# Mutating a minibinder against adenine phosphoribosyltransferase

The binder covers a varied surface on adenine phosphoribosyltransferase from unclassified Crocinitomicaceae: an exposed strand, several hydrophobic patches, and loops carrying both acidic and basic side chains. All structures and binding effects here are computed predictions, and experiments might show otherwise.

Target sequence: MEDALKTAIQDVPDFPQAGVVFKDLSPVWANPNLRAKAVSAVAEWIQSTGSTPTAIAGIESRGFLMGISLADRLNVPFVALRKAGKLPGPTVSESYELEYGTAVLECQVGAFDSSDEVLIHDDVLATGGTAAAGAALVNRSGAQLWGFSFLMSLNVLNGSERLQAKCPAARFHSLLSV

Starting minibinder, 72 residues: GESLEEKAKKLVKALAKYLDIKEVAKYRKGDKVIVIIVTSDGVIYIFEIDPNTNVDEDDEDFLKLLEEIAKQ

A model of the two together, with the target as the first chain:
């Protein structure tokens, strides 16, 4: 699995301009066989823990892609976690710091209940700030964090260590670490 | 001249006008600062900033970069 993902997710140097490197995850979504195997690998990891989350929360927007496929595989609800201002009705929000600014993540009031154990899914783990905000939203909604799942982790940024420090009881999985 | 940190801040501020930024990180690599930007659409941009990098909006190469980003 990891070698197939590494092959599919290659650096595109000098795009859109010289001196810029672009990482494109689109080949994973475009390949039905690779995509199905990636979802199966996450489902197998979940099964290996001996526990099953009651809901999947996907982080906007690429976390929706595999997140909803995973929710369908597990036959559980999917909940969208979005940037502020994109969800109708009353919301719960959580701000988090960026290197040079702040951002806000929201979910709808009532998206979870007190019996929910939520797996947070996103395509990329960078610093862990977005995922940690997602965990805070789950807890503030009265639910419990089950764990995290990522397609790709950027090792140089130490996001997995930061998430494990903030959420020591949470399960953690990444299909690819680069 | 401007520090690498000031250049990184200017870069991110300019890109934020066109990109829906989910996460920003940086680290030093020799005499360069590497800036990683993850967009909400799941795109990852990796920029190298050195003492010769020009991030002023009146610089032709930087303006062209912003225009290419805006097309995305």
């Amino acid at each position: 699995m990891e070698d197939a993902l590494k092959t599919a997710i290659q650096d595109v140097p000098d795009f859109p301009q010289a001196g810029v490197v672009f990482k494109d995850l689109s080949p994973v979504w475009a390949n039905p066989n690779l995509r199905a195997k990636a979802v199966s690998a996450v489902a197998e990891w979940i099964q290996s823990t001996g526990s099953t989350p009651t809901a999947i929360a996907g982080i906007e927007s690429r976390g929706f892609l595999m997140g909803i496929s995973l929710a369908d595989r597990l036959n559980v609800p999917f909940v969208a976690l979005r940037k502020a201002g994109k969800l109708p009705g009353p919301t719960v929000s959580e701000s988090y710091e960026l290197e040079y600014g702040t951002a806000v993540l929201e979910c709808q009031v009532g998206a979870f209940d007190s019996s929910d154990e939520v797996l947070i899914h996103d395509d990329v783990l960078a610093t862990g700030g977005t995922a940690a905000a997602g965990a805070a939203l789950v807890n503030r909604s009265g639910a419990q964090l089950w764990g995290f799942s990522f397609l790709m982790s950027l090792n140089v940024l130490n996001g997995s260590e930061r998430l494990q420090a903030k959420c020591p009881a949470a399960r953690f999985h990444s299909l690819l670490s680069v | 001249g401007e520090s690498l940190e000031e250049k990184a801040k200017k870069l991110v501020k300019a890109l934020a006008k066109y990109l829906d930024i989910k996460e920003v990180a940086k680290y030093r690599k020799g005499d360069k600062v590497i800036v990683i930007i993850v967009t909400s659409d799941g795109v990852i941009y990796i920029f190298e900033i050195d003492p010769n990098t020009n991030v002023d909006e009146d610089d032709e190469d930087f303006l062209k970069l912003l225009e290419e980003i805006a097309k995305q």

Each design is made from, and compared with, the best one so far, called the template.

## Design 1: V to K at position 43, I to F at position 46

Mutating V to K at position 43 and I to F at position 46 is predicted to strengthen binding. Both sit in the binder's third strand, where residue 43 still rests against target F22. Phenylalanine keeps the backbone hydrogen bond to target V21 and the contacts with V21 and K23, and also reaches L154. This added hydrophobic contact may explain the gain, although neither mutation is tested alone. Both enter the template.

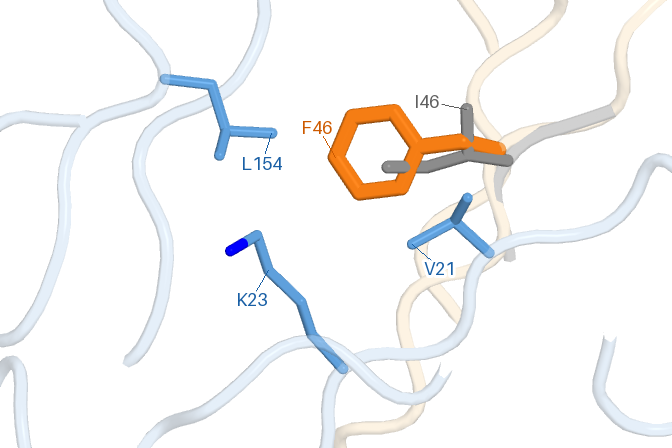
I to F at position 46, with the old side chain gray, the new one orange, and target V21, K23 and L154 blue. Only one of the repeated predictions is pictured each time, with dashes for its possible hydrogen bonds; the text counts only contacts that most of the models share.

## Design 2: K to H at position 64

With K to H at position 64, predicted binding is essentially unchanged. Either side chain on the second helix only grazes target Q17, so there is probably little to gain or lose. The template keeps lysine.

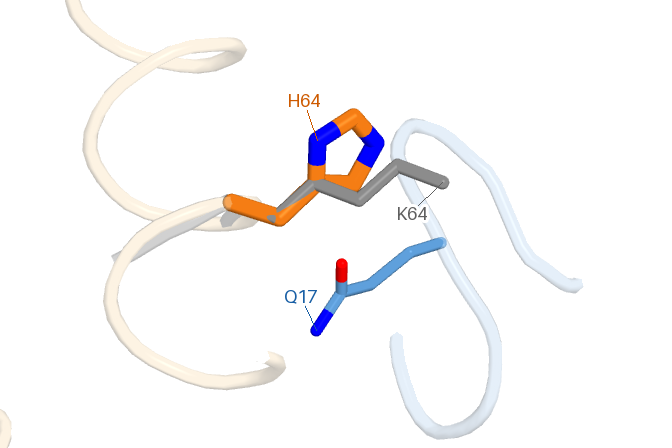
K to H at position 64, beside target Q17.

## Design 3: D to E at position 20, I to Y at position 44

The design with D to E at position 20 and I to Y at position 44 is predicted to bind worse. Binder loop residue 20 retains its salt bridges to target K83 and K86. On the third strand, tyrosine adds contact with target L25 and a hydrogen bond to D123, but binder K22 loses its salt bridge to that aspartate. The trade may be unfavorable, and neither mutation is kept.

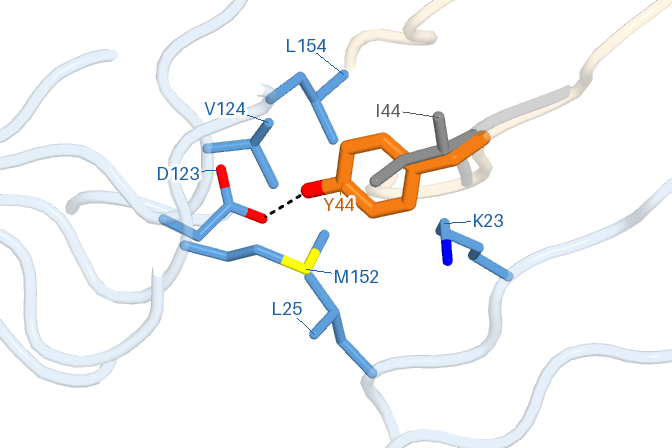
I to Y at position 44, among target K23, L25, D123 and V124.

## Design 4: K to M at position 9, L to H at position 65

The modelled interaction gets weaker with K to M at position 9 and L to H at position 65. Methionine still touches target Y100, but binder E5 and A8, also on the first helix, lose their contacts with it. On the second helix, histidine hydrogen bonds to target Q17 but gives up leucine's contact with P16. Either loss could matter, and the pair is dropped.

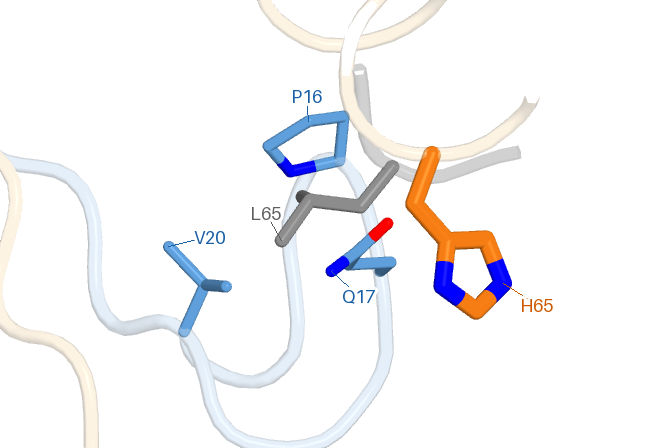
L to H at position 65, near target P16, Q17 and V20.

## Design 5: E to F at position 5, K to R at position 43

Changing E to F at position 5 and K to R at position 43 leaves predicted binding about the same. Removing the glutamate costs a hydrogen bond to target Y100 but takes a negative charge away from target E99, effects that may cancel. Arginine lies against target F22 as lysine does. Some packing elsewhere is lost without evident cost. The template stands.

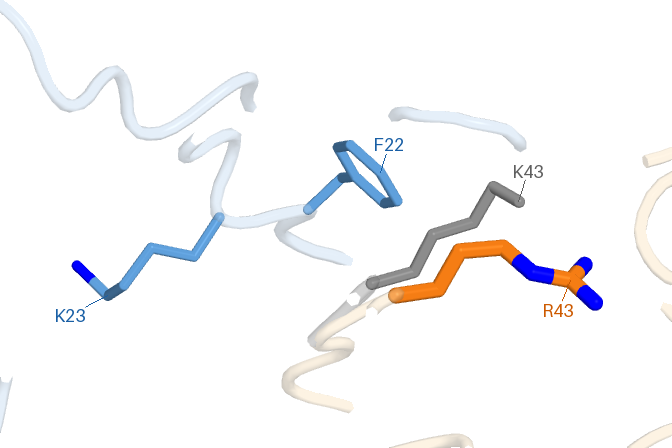
K to R at position 43, with target F22 and K23.

## Design 6: E to K at position 48, Q to N at position 72

Predicted binding holds steady after E to K at position 48 and Q to N at position 72. Binder residue 48 hydrogen bonds to target G19 through its backbone, which either amino acid can supply. At the binder's end, the shorter asparagine still reaches target F15. Neither mutation is adopted.

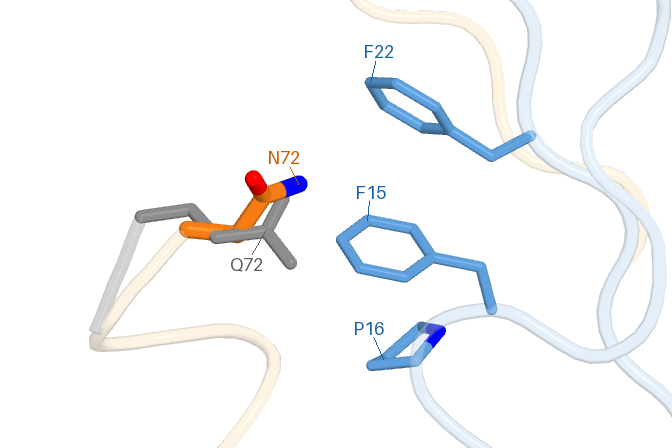
Q to N at position 72, near target F15, P16 and F22.

## Design 7: D to E at position 41

D to E at position 41 makes no clear difference to predicted binding. This loop residue bonds to target R62 through its own backbone, so the longer side chain apparently adds little. Binder I21 loses a hydrogen bond to target K83, and the template stays as it is.

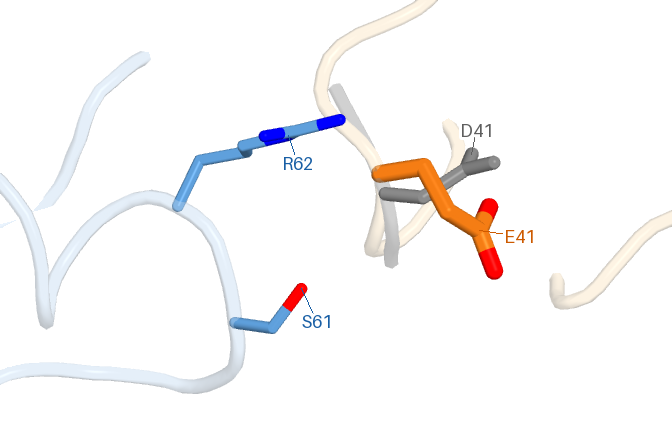
D to E at position 41, beside target S61 and R62.

## Design 8: K to W at position 22, G to W at position 42

Together, K to W at position 22 and G to W at position 42 are predicted to weaken binding. In the first strand, binder W22 lies against target E60, R82, K83 and L105, while W42 in the third meets target L25, W29 and R62. However, the lysine's salt bridges to target D122 and D123 disappear. The new contacts may not repay that loss, or the large rings may crowd the site. Both mutations are discarded.

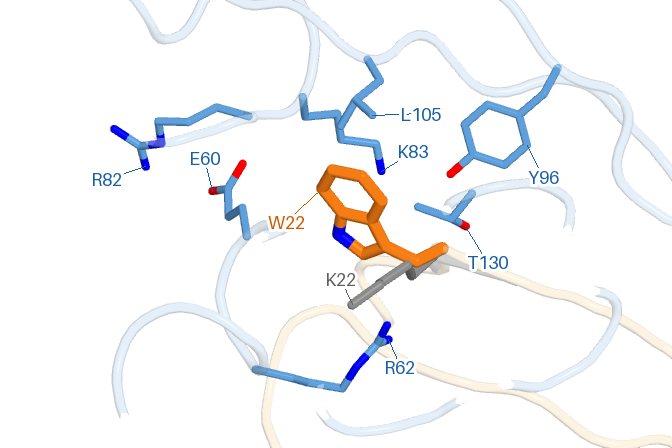
K to W at position 22, among target E60, R82, K83, L105 and T130.

## Design 9: A to K at position 25, F to L at position 47

Predicted binding is reduced by A to K at position 25 and F to L at position 47. The first-strand lysine keeps alanine's contact with target L157 and gains a salt bridge to E99, but also approaches the positive R162. Leucine still touches target V20, while contacts from binder A8 to target Y100 and binder I69 to target P16 vanish. Repulsion or looser packing could be responsible, and the template is retained.

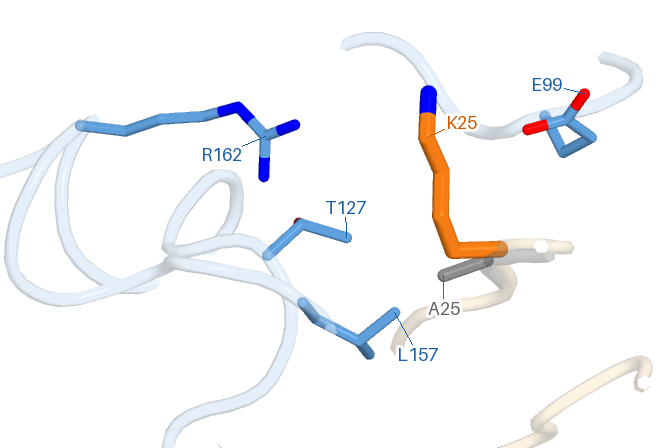
A to K at position 25, with target E99, T127, L157 and R162.

## Design 10: V to A at position 24, D to G at position 41

With V to A at position 24 and D to G at position 41, the design is predicted to bind more tightly. Binder residue 24 exchanges its contacts with target E99 for one with Y100. Along the same strand, binder E23 gains packing with target L98 and T127, and binder K26 a backbone hydrogen bond to E99. Glycine loses the bond to target R62, and binder E5 and A8 let go of Y100. Smaller residues may let the first strand settle more favorably, but their effects cannot be separated. Both join the template.

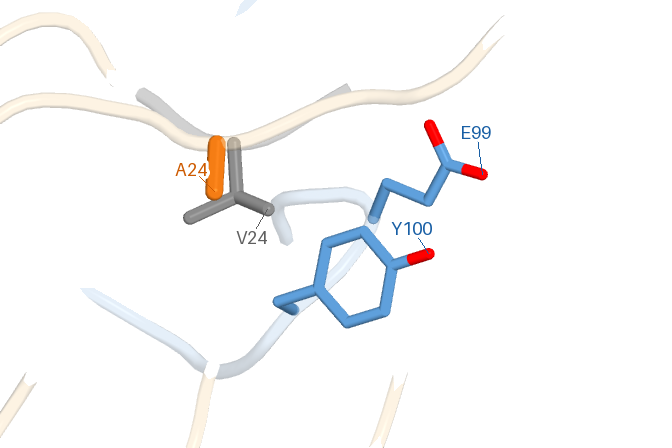
V to A at position 24, beside target E99 and Y100.

## Design 11: K to R at position 9, I to N at position 44

Combining K to R at position 9 with I to N at position 44 gives a design predicted to bind more weakly. Arginine hardly reaches target Y100. Asparagine preserves the backbone pairing with target K23 but loses isoleucine's contacts with L25 and V124, a hydrophobic patch that probably suits an amide poorly. Neither mutation goes forward.

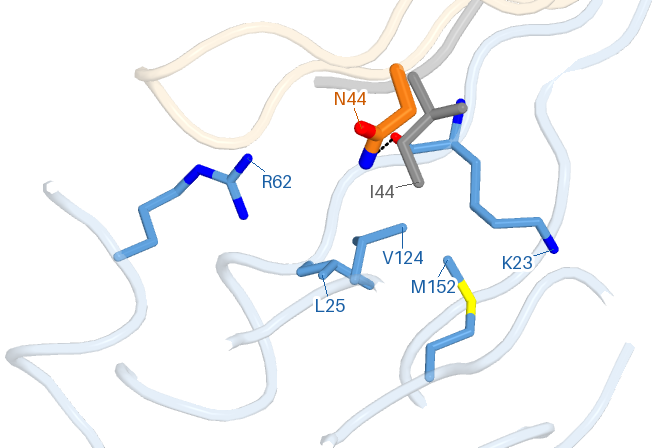
I to N at position 44, near target K23, L25 and V124.

## Design 12: S to E at position 40

The modelled interaction gets stronger with S to E at position 40. In this binder loop, serine hydrogen bonds to target K83, whereas glutamate lies along that lysine and forms a salt bridge. The backbone bond to target R62 remains. This mutation is tested alone, so the gain belongs to it, plausibly through charge pairing. The template takes E40.

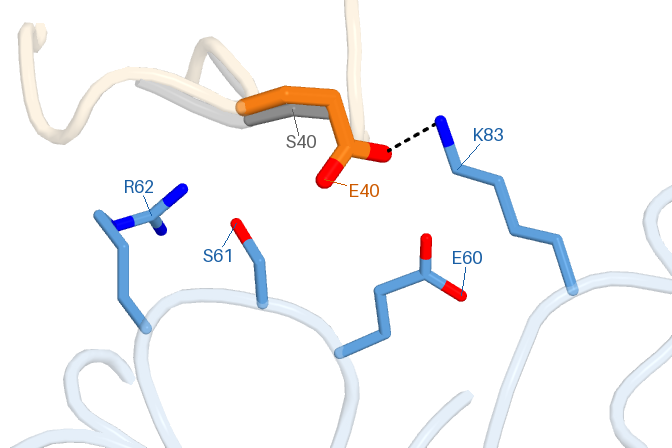
S to E at position 40, with target E60, S61, R62 and K83.

## Design 13: E to D at position 40, F to E at position 46

After E to D at position 40 and F to E at position 46, predicted binding is about the same. The shorter aspartate loses the salt bridge to target K83, while binder E46 trades packing against target V21 and K23 for a salt bridge to K23. One bridge may offset the other. The template keeps E40 and F46.

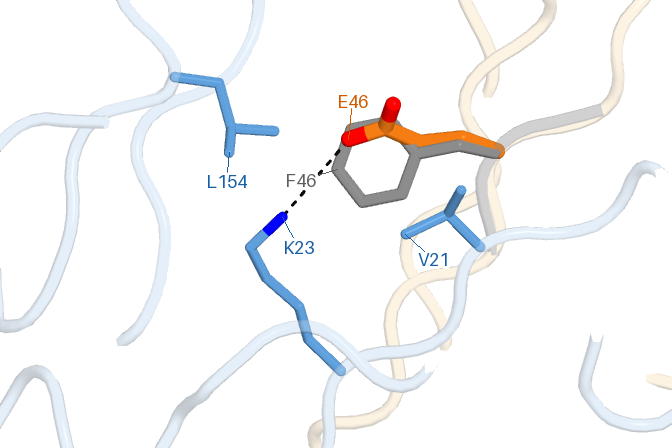
F to E at position 46, near target V21, K23 and L154.

## Design 14: E to K at position 48

On its own, E to K at position 48 leaves predicted binding effectively unchanged. Both residues merely brush target G19, suggesting, as in design 6, that charge matters little here. The mutation is not kept.

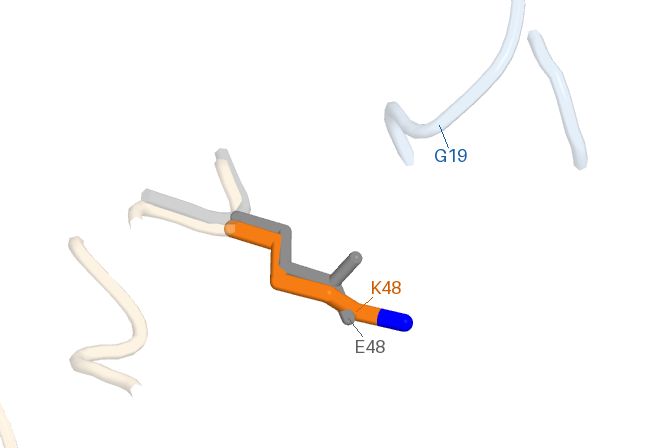
E to K at position 48, beside target G19.

## Design 15: G to S at position 42, E to N at position 68

The design carrying G to S at position 42 and E to N at position 68 is predicted to bind about as well as the template. Serine adds contact with target L25 and a hydrogen bond to W29. Asparagine stays against target P16 and bonds to Q17, while binder K9 loses target Y100. The new polar bonds may only repay the cost of displacing water, and neither mutation is adopted.

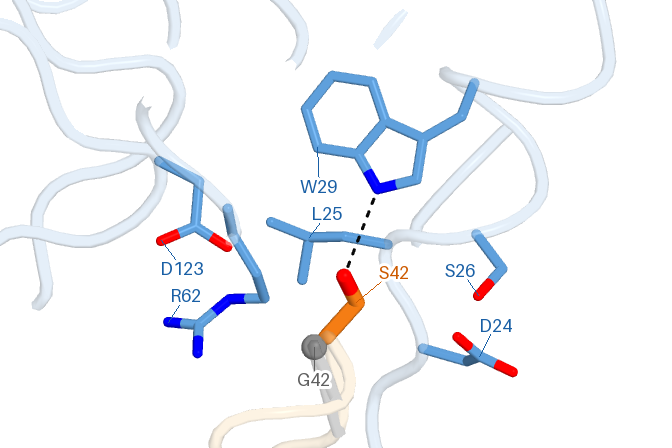
G to S at position 42, among target L25, W29, R62 and D123.

## The final design

Design 12 is the best overall, carrying A24, E40, G41, K43 and F46. It is predicted to bind far better than the starting minibinder, although confidence in its modelled interface is moderate.

Final sequence: GESLEEKAKKLVKALAKYLDIKEAAKYRKGDKVIVIIVTEGGKIYFFEIDPNTNVDEDDEDFLKLLEEIAKQ

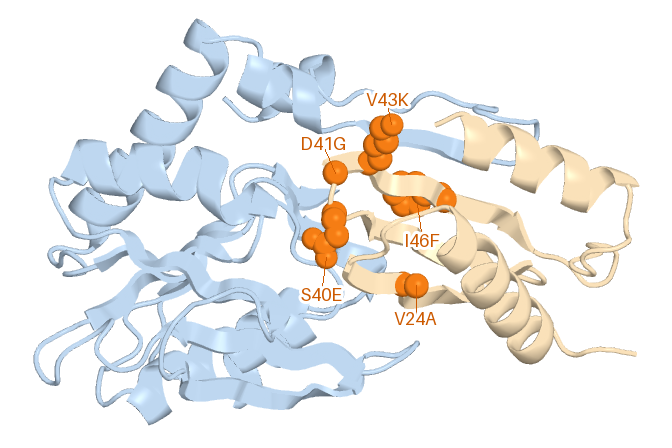
The final complex, with the target pale blue, the binder pale orange, and side chains that differ from the start as orange spheres.

## What this target wants from a binder

The predictions favor a strand whose backbone at positions 42, 44 and 46 pairs with target L25, K23 and V21. Isoleucine suits binder position 44 and phenylalanine suits 46, while lysine or arginine at 43 can lie against target F22. Binder Y45 and F47 extend the nonpolar contact over target P16, F22 and V20, and the first helix covers target Y100.

They also favor matched charges: glutamate at binder position 40, long enough to reach target K83, and lysine at 22, facing target D122 and D123. Small residues at binder positions 24 and 41 are favored as a pair, while the swaps tried at 48, 64 and 72 matter little.

The predictions argue against tyrosine or asparagine at binder position 44, tryptophans at 22 and 42, lysine at 25 and histidine at 65. Each of these warnings comes from a double mutation, so the blame on any one residue remains an inference.